# Varying a nanobody against a Pectobacterium protein

The target was a hypothetical protein from Pectobacterium.

Target sequence: MLRDATLSQAAQQADQLCVLLLLLEQTHEQLSEVDMATALGLARDLSANPALWLLDEKQKQSQCREGNTPEKTEVSRD

Starting nanobody, numbered sequentially along the chain: EVQLLESGGGEVQPGGSLRLSCAASGFTFSNDIMSWYRQAPGKQREWVSTILPIGLTFYAESVKGRFTISRDNAKNTLYLQMSSLRAEDTAVYYCAKMSRGYYNFEENADSWGQGTLVTVKP

In silico complex, binder last:
Amino acid sequence: MLRDATLSQAAQQADQLCVLLLLLEQTHEQLSEVDMATALGLARDLSANPALWLLDEKQKQSQCREGNTPEKTEVSRD
Amino acid sequence: EVQLLESGGGEVQPGGSLRLSCAASGFTFSNDIMSWYRQAPGKQREWVSTILPIGLTFYAESVKGRFTISRDNAKNTLYLQMSSLRAEDTAVYYCAKMSRGYYNFEENADSWGQGTLVTVKP
């Protein structure tokens, strides 16, 4: 499904963002201002799809919660 | 399936140079963070260098100024140019596709090649 493909892309980008941030934490003193700006730009780009996917999923959960009112117990006639 | 195949290892005199290659397949190479690691006999695997998809490079202090990582996205190939080699650079060198690790760079790879041996004669 399209959602599964989008989740896979978002998960991969989130993983790459984490690797990039760990790398910057370890090596930031060897980077020039230009290289740091480049790395931060990549971090921003990597965060976009994970953020959008989570906002969309949050909206779907709110809509599901509004429509998911239990009418009765398991023994009822639903 | 992710496959990584290192080549270019061999024996070299101190001060010599070698170029390692890593042929990659089974993933979108141009989108991934790629690294070289090495493991000397009896030691833990250690991080050597990393290159981002956009070409920005990072080096361990022990190799900075002597090693150059590069990539050719059209050929799905990662390179490590090694210069001014020393006996302590003797190790099996591994190509790695990076993913989130739990603690440190040595644990931040999800796929490894079989390695290529570099021997710097004393």

All structures and binding effects here were computed rather than measured, and they may be mistaken.

## 1. F105->Q and N108->H

Replacing F105->Q and N108->H in the binder's CDR3 was predicted to impair binding. F105 had rested against target L22, L23 and Q26, while N108 only grazed L22. The design could not be placed reliably, but polar glutamine plausibly suited those leucines poorly. The starting sequence remained the baseline.

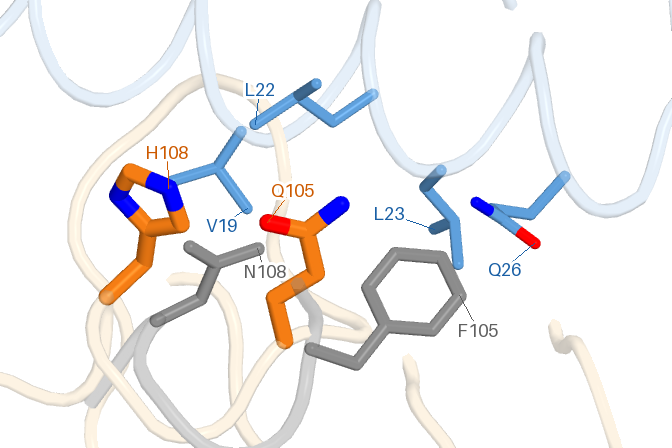
F105->Q and N108->H overlaid on the earlier pose near target L22, L23 and Q26, with old side chains gray, new ones orange and target residues blue. Dashes in these pictures mark polar contacts in a single prediction; the text counts only contacts that most of the models share.

## 2. D32->A and N108->A

With D32->A in CDR1 and N108->A in CDR3, the design came out ahead in the prediction. Binder position 32 traded a hydrogen bond to target Q12 for a faint contact with Q16, and A108 made no lasting contact. Binder R100 also stopped packing against target D15. These losses did not explain the gain. Both alanines entered the baseline.

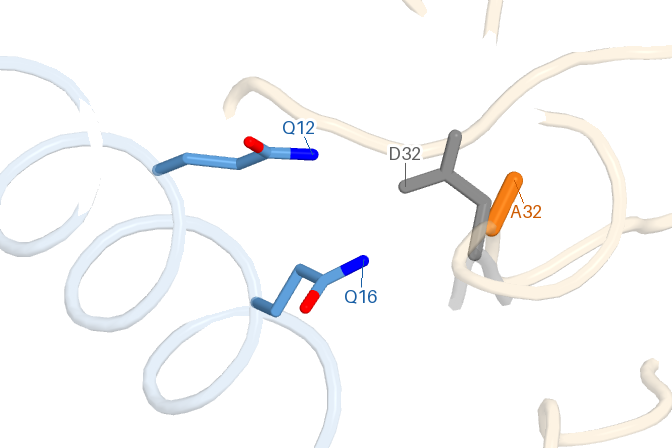
D32->A beside target Q12 and Q16.

## 3. N31->Q and Y103->I

N31->Q in CDR1 and Y103->I in CDR3 left predicted binding about the same. Binder Q31 kept the backbone hydrogen bond to target Q16, a kind of bond that need not depend on the side chain. I103 brushed target L22 just as tyrosine had. Neither replacement was carried forward.

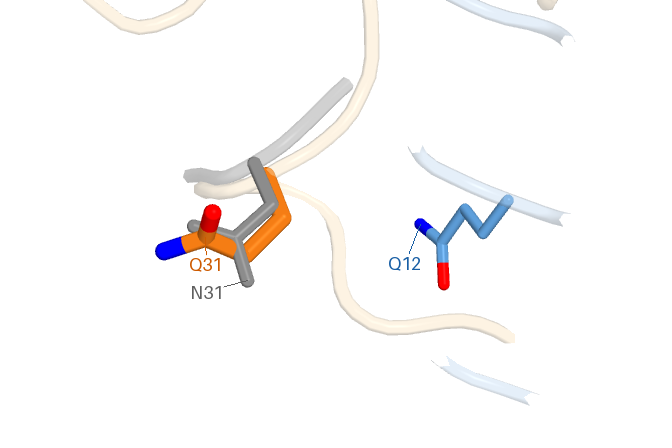
N31->Q near target Q12.

## 4. Y102->R and F105->H

The CDR3 pair Y102->R and F105->H made the nanobody far less likely to bind, by the model. In the baseline, Y102 lay against target C18, and F105 covered target L22, L23 and Q26. No dependable pose emerged afterward. Charged or polar groups may have been costly to bury on this largely nonpolar patch, and the baseline stood.

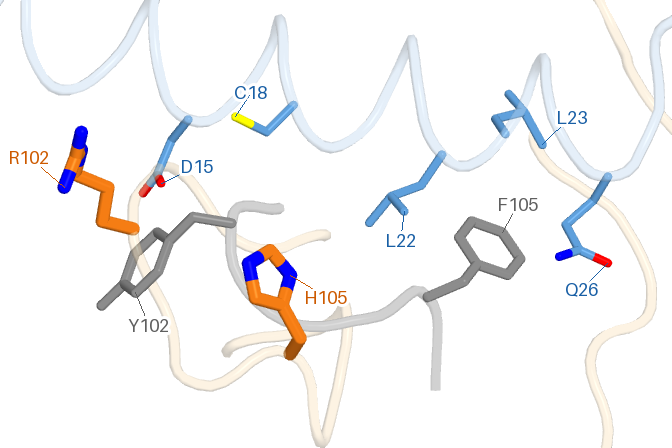
Y102->R and F105->H overlaid on the earlier pose, with target C18, L22, L23 and Q26.

## 5. Y59->H and S99->V

Combining Y59->H in CDR2 with S99->V in CDR3 was predicted to impair binding severely. Y59 had only skimmed target Q30, and S99 target D15 and V19. Such light contacts did not account for the loss, and the new pose was too uncertain to interpret. Branched valine might have crowded the loop. Both replacements were dropped.

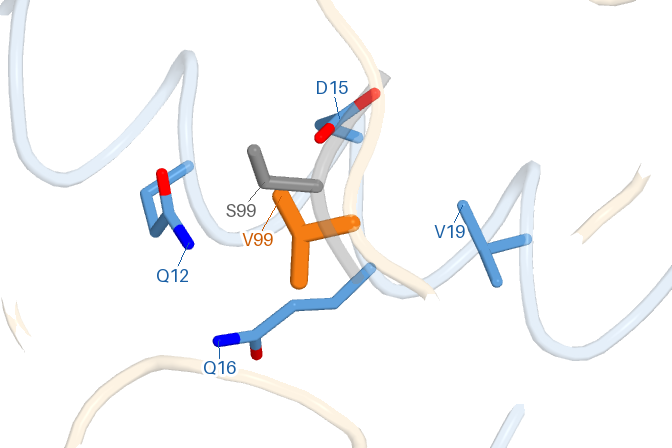
S99->V among target Q12, D15, Q16 and V19.

## 6. Y102->K and F105->L

Y102->K and F105->L, both in CDR3, were predicted to improve binding, and this design became the baseline. L105 preserved the packing against target L22, L23 and Q26, suggesting that a hydrophobic side chain could serve there without a ring. K102 gave up tyrosine's contact with target C18 and only grazed L22.

In the binder's framework, W47 gained packing against target Q26, and K64 against target Q30, although binder L52 eased away from target L20. The benefit may have come from this wider adjustment, and could not be assigned to either replacement alone.

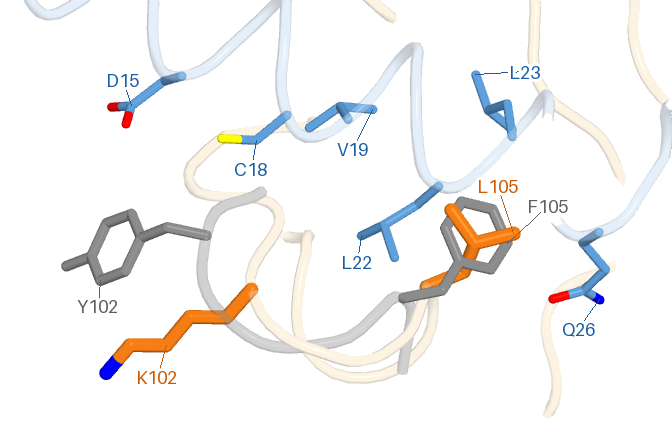
Y102->K and F105->L with target C18, L22, L23 and Q26.

## 7. I54->L and A108->D

The design carrying I54->L in CDR2 and A108->D in CDR3 came out far behind in the prediction. I54 had leaned on target L42, while A108 lightly touched target V19. Without a trustworthy new pose, the cause stayed open: a charge near nonpolar V19 and an altered shape against L42 were both plausible. The baseline was retained.

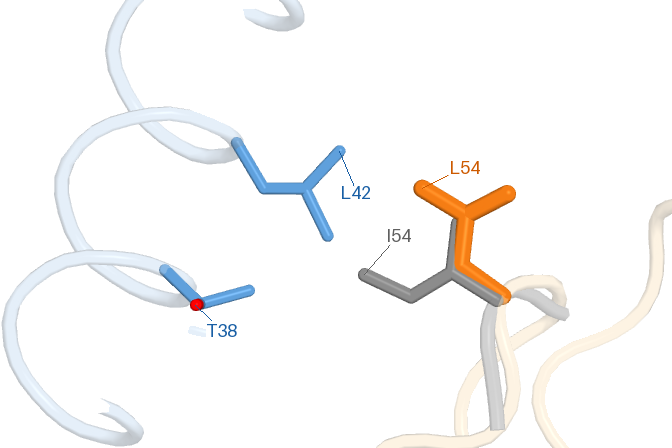
I54->L overlaid on the earlier pose beside target T38 and L42.

## 8. T50->I and F58->Y

By the model, T50->I and F58->Y in CDR2 made binding much less likely. T50 and F58 had both pressed against target L23, with F58 also reaching T27 and L31. The design found no reliable placement and was set aside. Each replacement added bulk, so crowding around L23 was one possible cause, and burial of tyrosine's hydroxyl another.

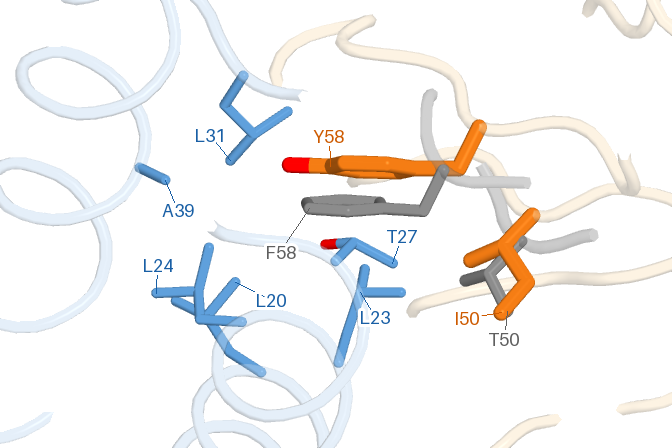
T50->I and F58->Y near target L23, T27 and L31.

## 9. F58->L and K102->Y

F58->L in CDR2, together with the CDR3 reversal K102->Y, was predicted to impair binding greatly. L58 still met target L23 and L31 but lost T27. Binder W47 also lost its packing against target Q26, as did binder L105 against target L22. Renewed contacts from Y102 to target C18 and binder L52 to target L20 apparently did not compensate. The smaller residue at 58 may have seated the binder less well, and the baseline stayed.

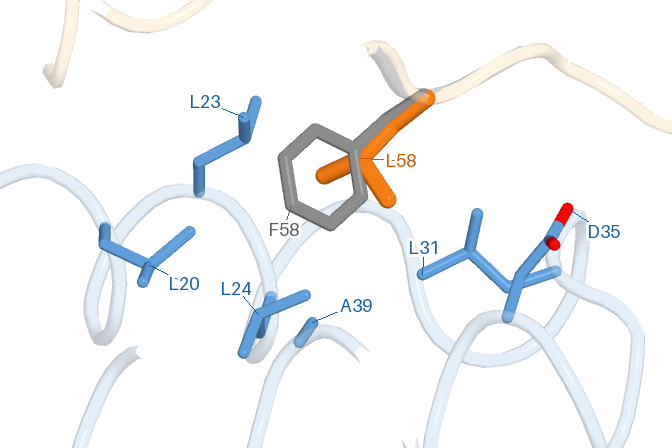
F58->L, with the old binder overlaid on the new pose, near target L20, L23, L24 and L31.

## 10. R100->K and Y103->W

After R100->K and Y103->W in CDR3, the nanobody was more likely to bind, by the model. R100 had only brushed target D15 and V19, whereas K100 made a backbone hydrogen bond to D15 and packed against C18. W103 lay across target C18 and L22, where tyrosine had just reached L22. The broader ring may have helped settle the loop on the helix, though the two effects were not separated. Both replacements joined the baseline.

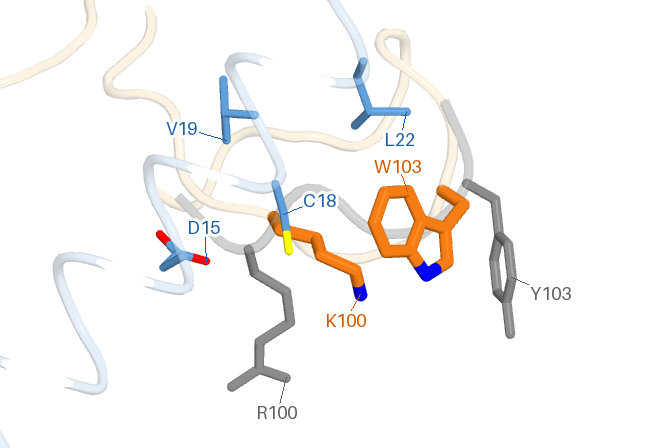
R100->K and Y103->W with target D15, C18, V19 and L22.

## 11. F58->H and Y59->F

The neighboring CDR2 replacements F58->H and Y59->F put the design far behind in the prediction. F58 had covered target L23, T27 and L31, while Y59 sat at the edge of T27 and Q30. No convincing pose resulted. Histidine kept a ring, but its smaller size and greater polarity probably suited the leucines less well. Neither replacement was kept.

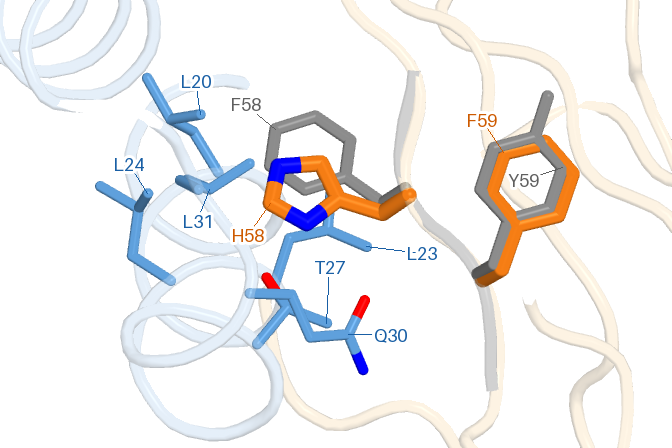
F58->H and Y59->F overlaid on the earlier pose, with target L23, T27, Q30 and L31.

## 12. L52->F and F58->S

L52->F and F58->S in CDR2 were predicted to impair binding sharply. F52 packed against target L20, L23 and L42, which leucine had only skimmed. S58, however, lost target L31 and scarcely reached L23 and T27. A ring added at 52 apparently could not stand in for the one removed at 58, and the baseline held.

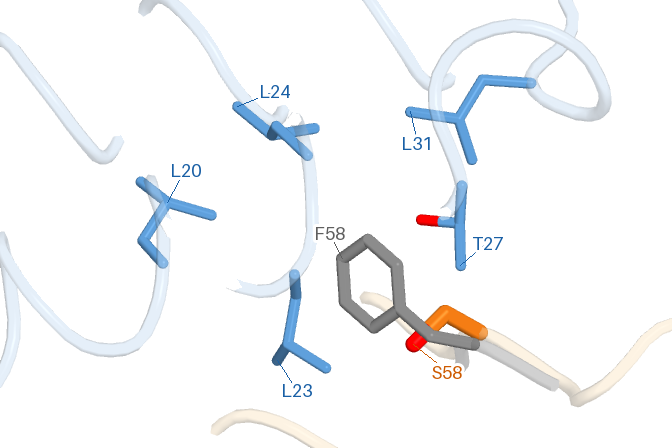
F58->S facing target L23, T27 and L31.

## 13. L52->F and L105->P

Pairing L52->F in CDR2 with L105->P in CDR3 left the design far less likely to bind, by the model. F52 packed against target V19, L20 and L23, while P105 kept target L22 and Q26 but lost L23. The pose shifted, costing binder F58 its packing against target T27 and binder E61 its hydrogen bond to target Q30. Proline may have bent the loop, or the larger F52 may have displaced the binder. The baseline was unchanged.

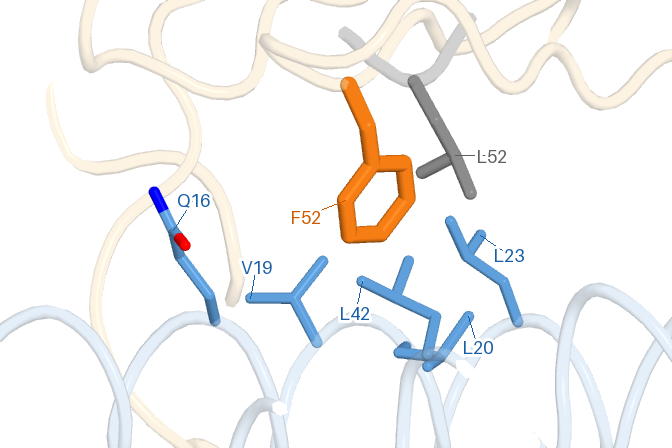
L52->F among target V19, L20, L23 and L42.

## 14. F58->L and K100->R

With F58->L in CDR2 and K100->R in CDR3, the design came out behind in the prediction and was not kept. Both positions retained their partners, including the backbone hydrogen bond from 100 to target D15, so that bond did not require lysine.

Elsewhere, binder L52 gained packing against target L20 and L42, and binder I54 against target T38. Binder N31 and E61 lost their respective hydrogen bonds to target Q16 and Q30, and binder L56 lost its packing against target A39. These more distant losses may have outweighed the gains.

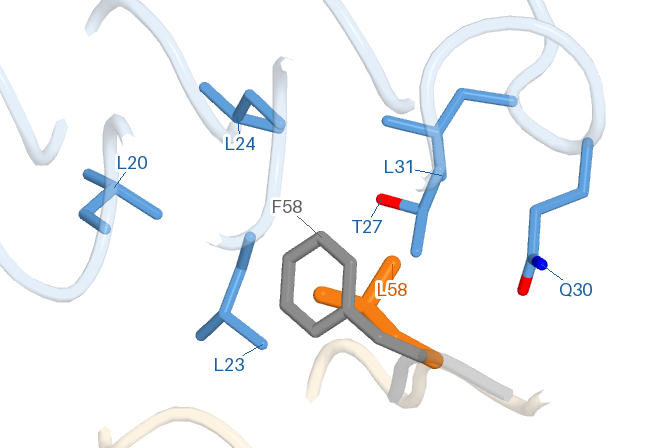
F58->L with target L23, T27, Q30 and L31.

## 15. S99->G and L105->V

In CDR3, S99->G and L105->V were predicted to impair binding heavily. Glycine removed serine's hydrogen bond to target D15, and binder K100 lost its backbone bond to the same residue. The shorter V105 only grazed target L22, L23 and Q26. Both the polar and the nonpolar attachments of the loop seemed to loosen, so neither replacement could be blamed alone. The baseline remained.

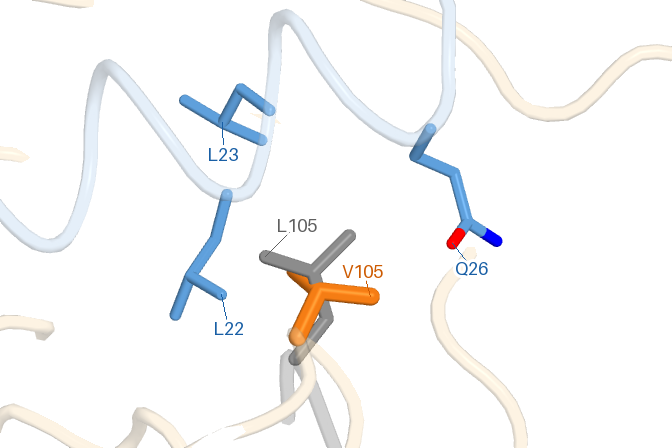
L105->V opposite target L22, L23 and Q26.

## 16. K100->N and W103->L

The CDR3 replacements K100->N and W103->L came out roughly level with the baseline in the prediction. N100 kept the backbone hydrogen bond to target D15 and the contact with C18, and added packing against D15. L103 lost target C18 and only brushed L22, which binder L105 also stopped packing against. The closer fit at 100 may have offset these losses, or tryptophan may have mattered less than its contacts suggested. Neither replacement was adopted.

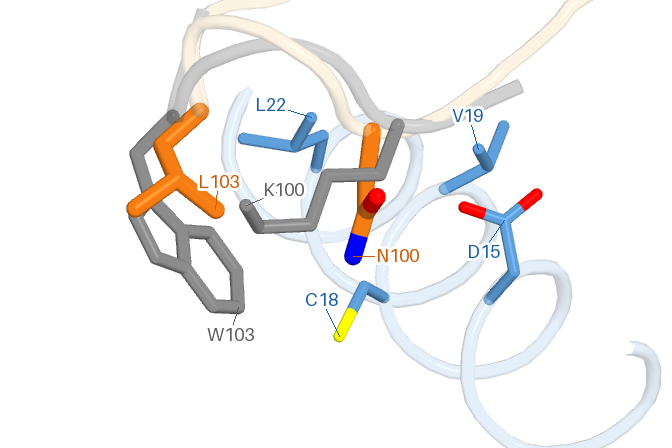
K100->N and W103->L beside target D15, C18, V19 and L22.

## 17. L56->D and L105->I

Binding became less likely, by the model, with L56->D in CDR2 and L105->I in CDR3. L56 had rested on target D35 and A39, whereas D56 made only glancing contact with T38 and L42, perhaps repelled by the like charge of D35. I105 held target L23 and Q26 but lost L22, possibly because isoleucine branches closer to the backbone. Binder K64 also lost its packing against target Q30. The baseline stood.

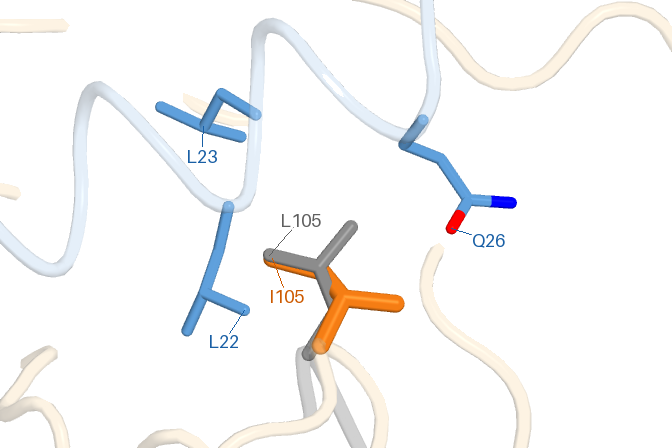
L105->I near target L22, L23 and Q26.

## 18. T57->I and M98->W

T57->I in CDR2 and M98->W in CDR3 came out far behind in the prediction and were discarded. Position 57 lost its faint contact with target L31. W98 extended methionine's contact with target V19 to L22 and L23, and binder F58 gained target L20 and L24. Yet binder N31 lost its backbone hydrogen bond to target Q16, and binder L105 its packing against target L22. The bulky tryptophan may have made its contacts at the expense of the overall fit.

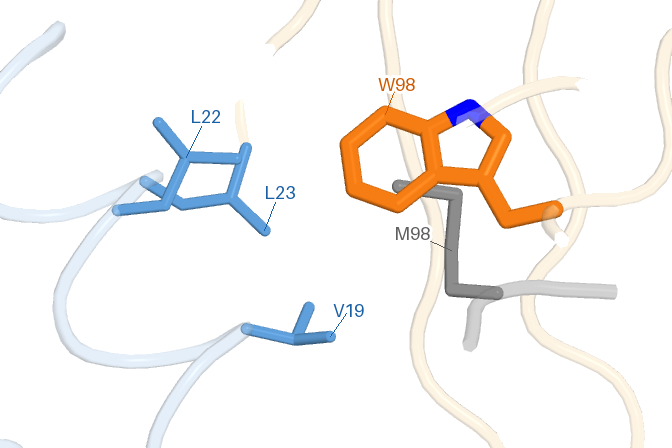
M98->W against target V19, L22 and L23.

## The final design and what the target wants

Design 10 was the best overall, carrying D32->A, R100->K, Y102->K, Y103->W, F105->L and N108->A. It came out far ahead of the starting nanobody in the prediction, with moderate confidence in its modelled interface.

Final sequence: EVQLLESGGGEVQPGGSLRLSCAASGFTFSNAIMSWYRQAPGKQREWVSTILPIGLTFYAESVKGRFTISRDNAKNTLYLQMSSLRAEDTAVYYCAKMSKGKWNLEEAADSWGQGTLVTVKP

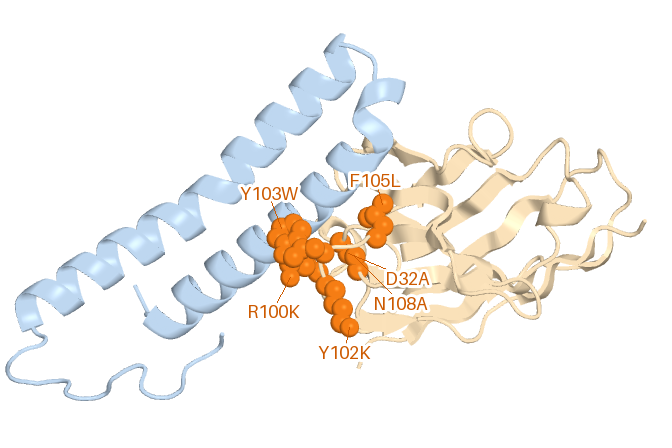
The whole final complex, with the target pale blue, the binder pale orange and side chains that differ from the start as orange spheres.

The predictions favored closely fitted hydrophobic side chains over the target's helical surface around V19, L22, L23 and T27. Binder I33, W47, T50, F58, M98 and L105 carried this core, with L56 reaching target D35 and A39. Phenylalanine was favored at 58, since every design that replaced it fell behind. Leucine was favored at 105, where designs with polar residues, proline, valine or isoleucine all fared worse. Because replacements came in pairs, these preferences remained inferences.

Around that core, the favored design made hydrogen bonds from binder S99 to target D15 and binder E61 to target Q30, plus backbone bonds from binder N31 and K100 to target Q16 and D15, respectively. Positions 31 and 100 accepted other polar side chains, and 103 accepted aliphatic as well as aromatic ones.

The predictions argued against putting polar or charged groups at binder positions 56, 58 and 105, giving up serine at 99, or adding bulk at 50, 52 and 98. They favored keeping the core and its surrounding hydrogen bonds intact together, even where a larger side chain offered more local contact.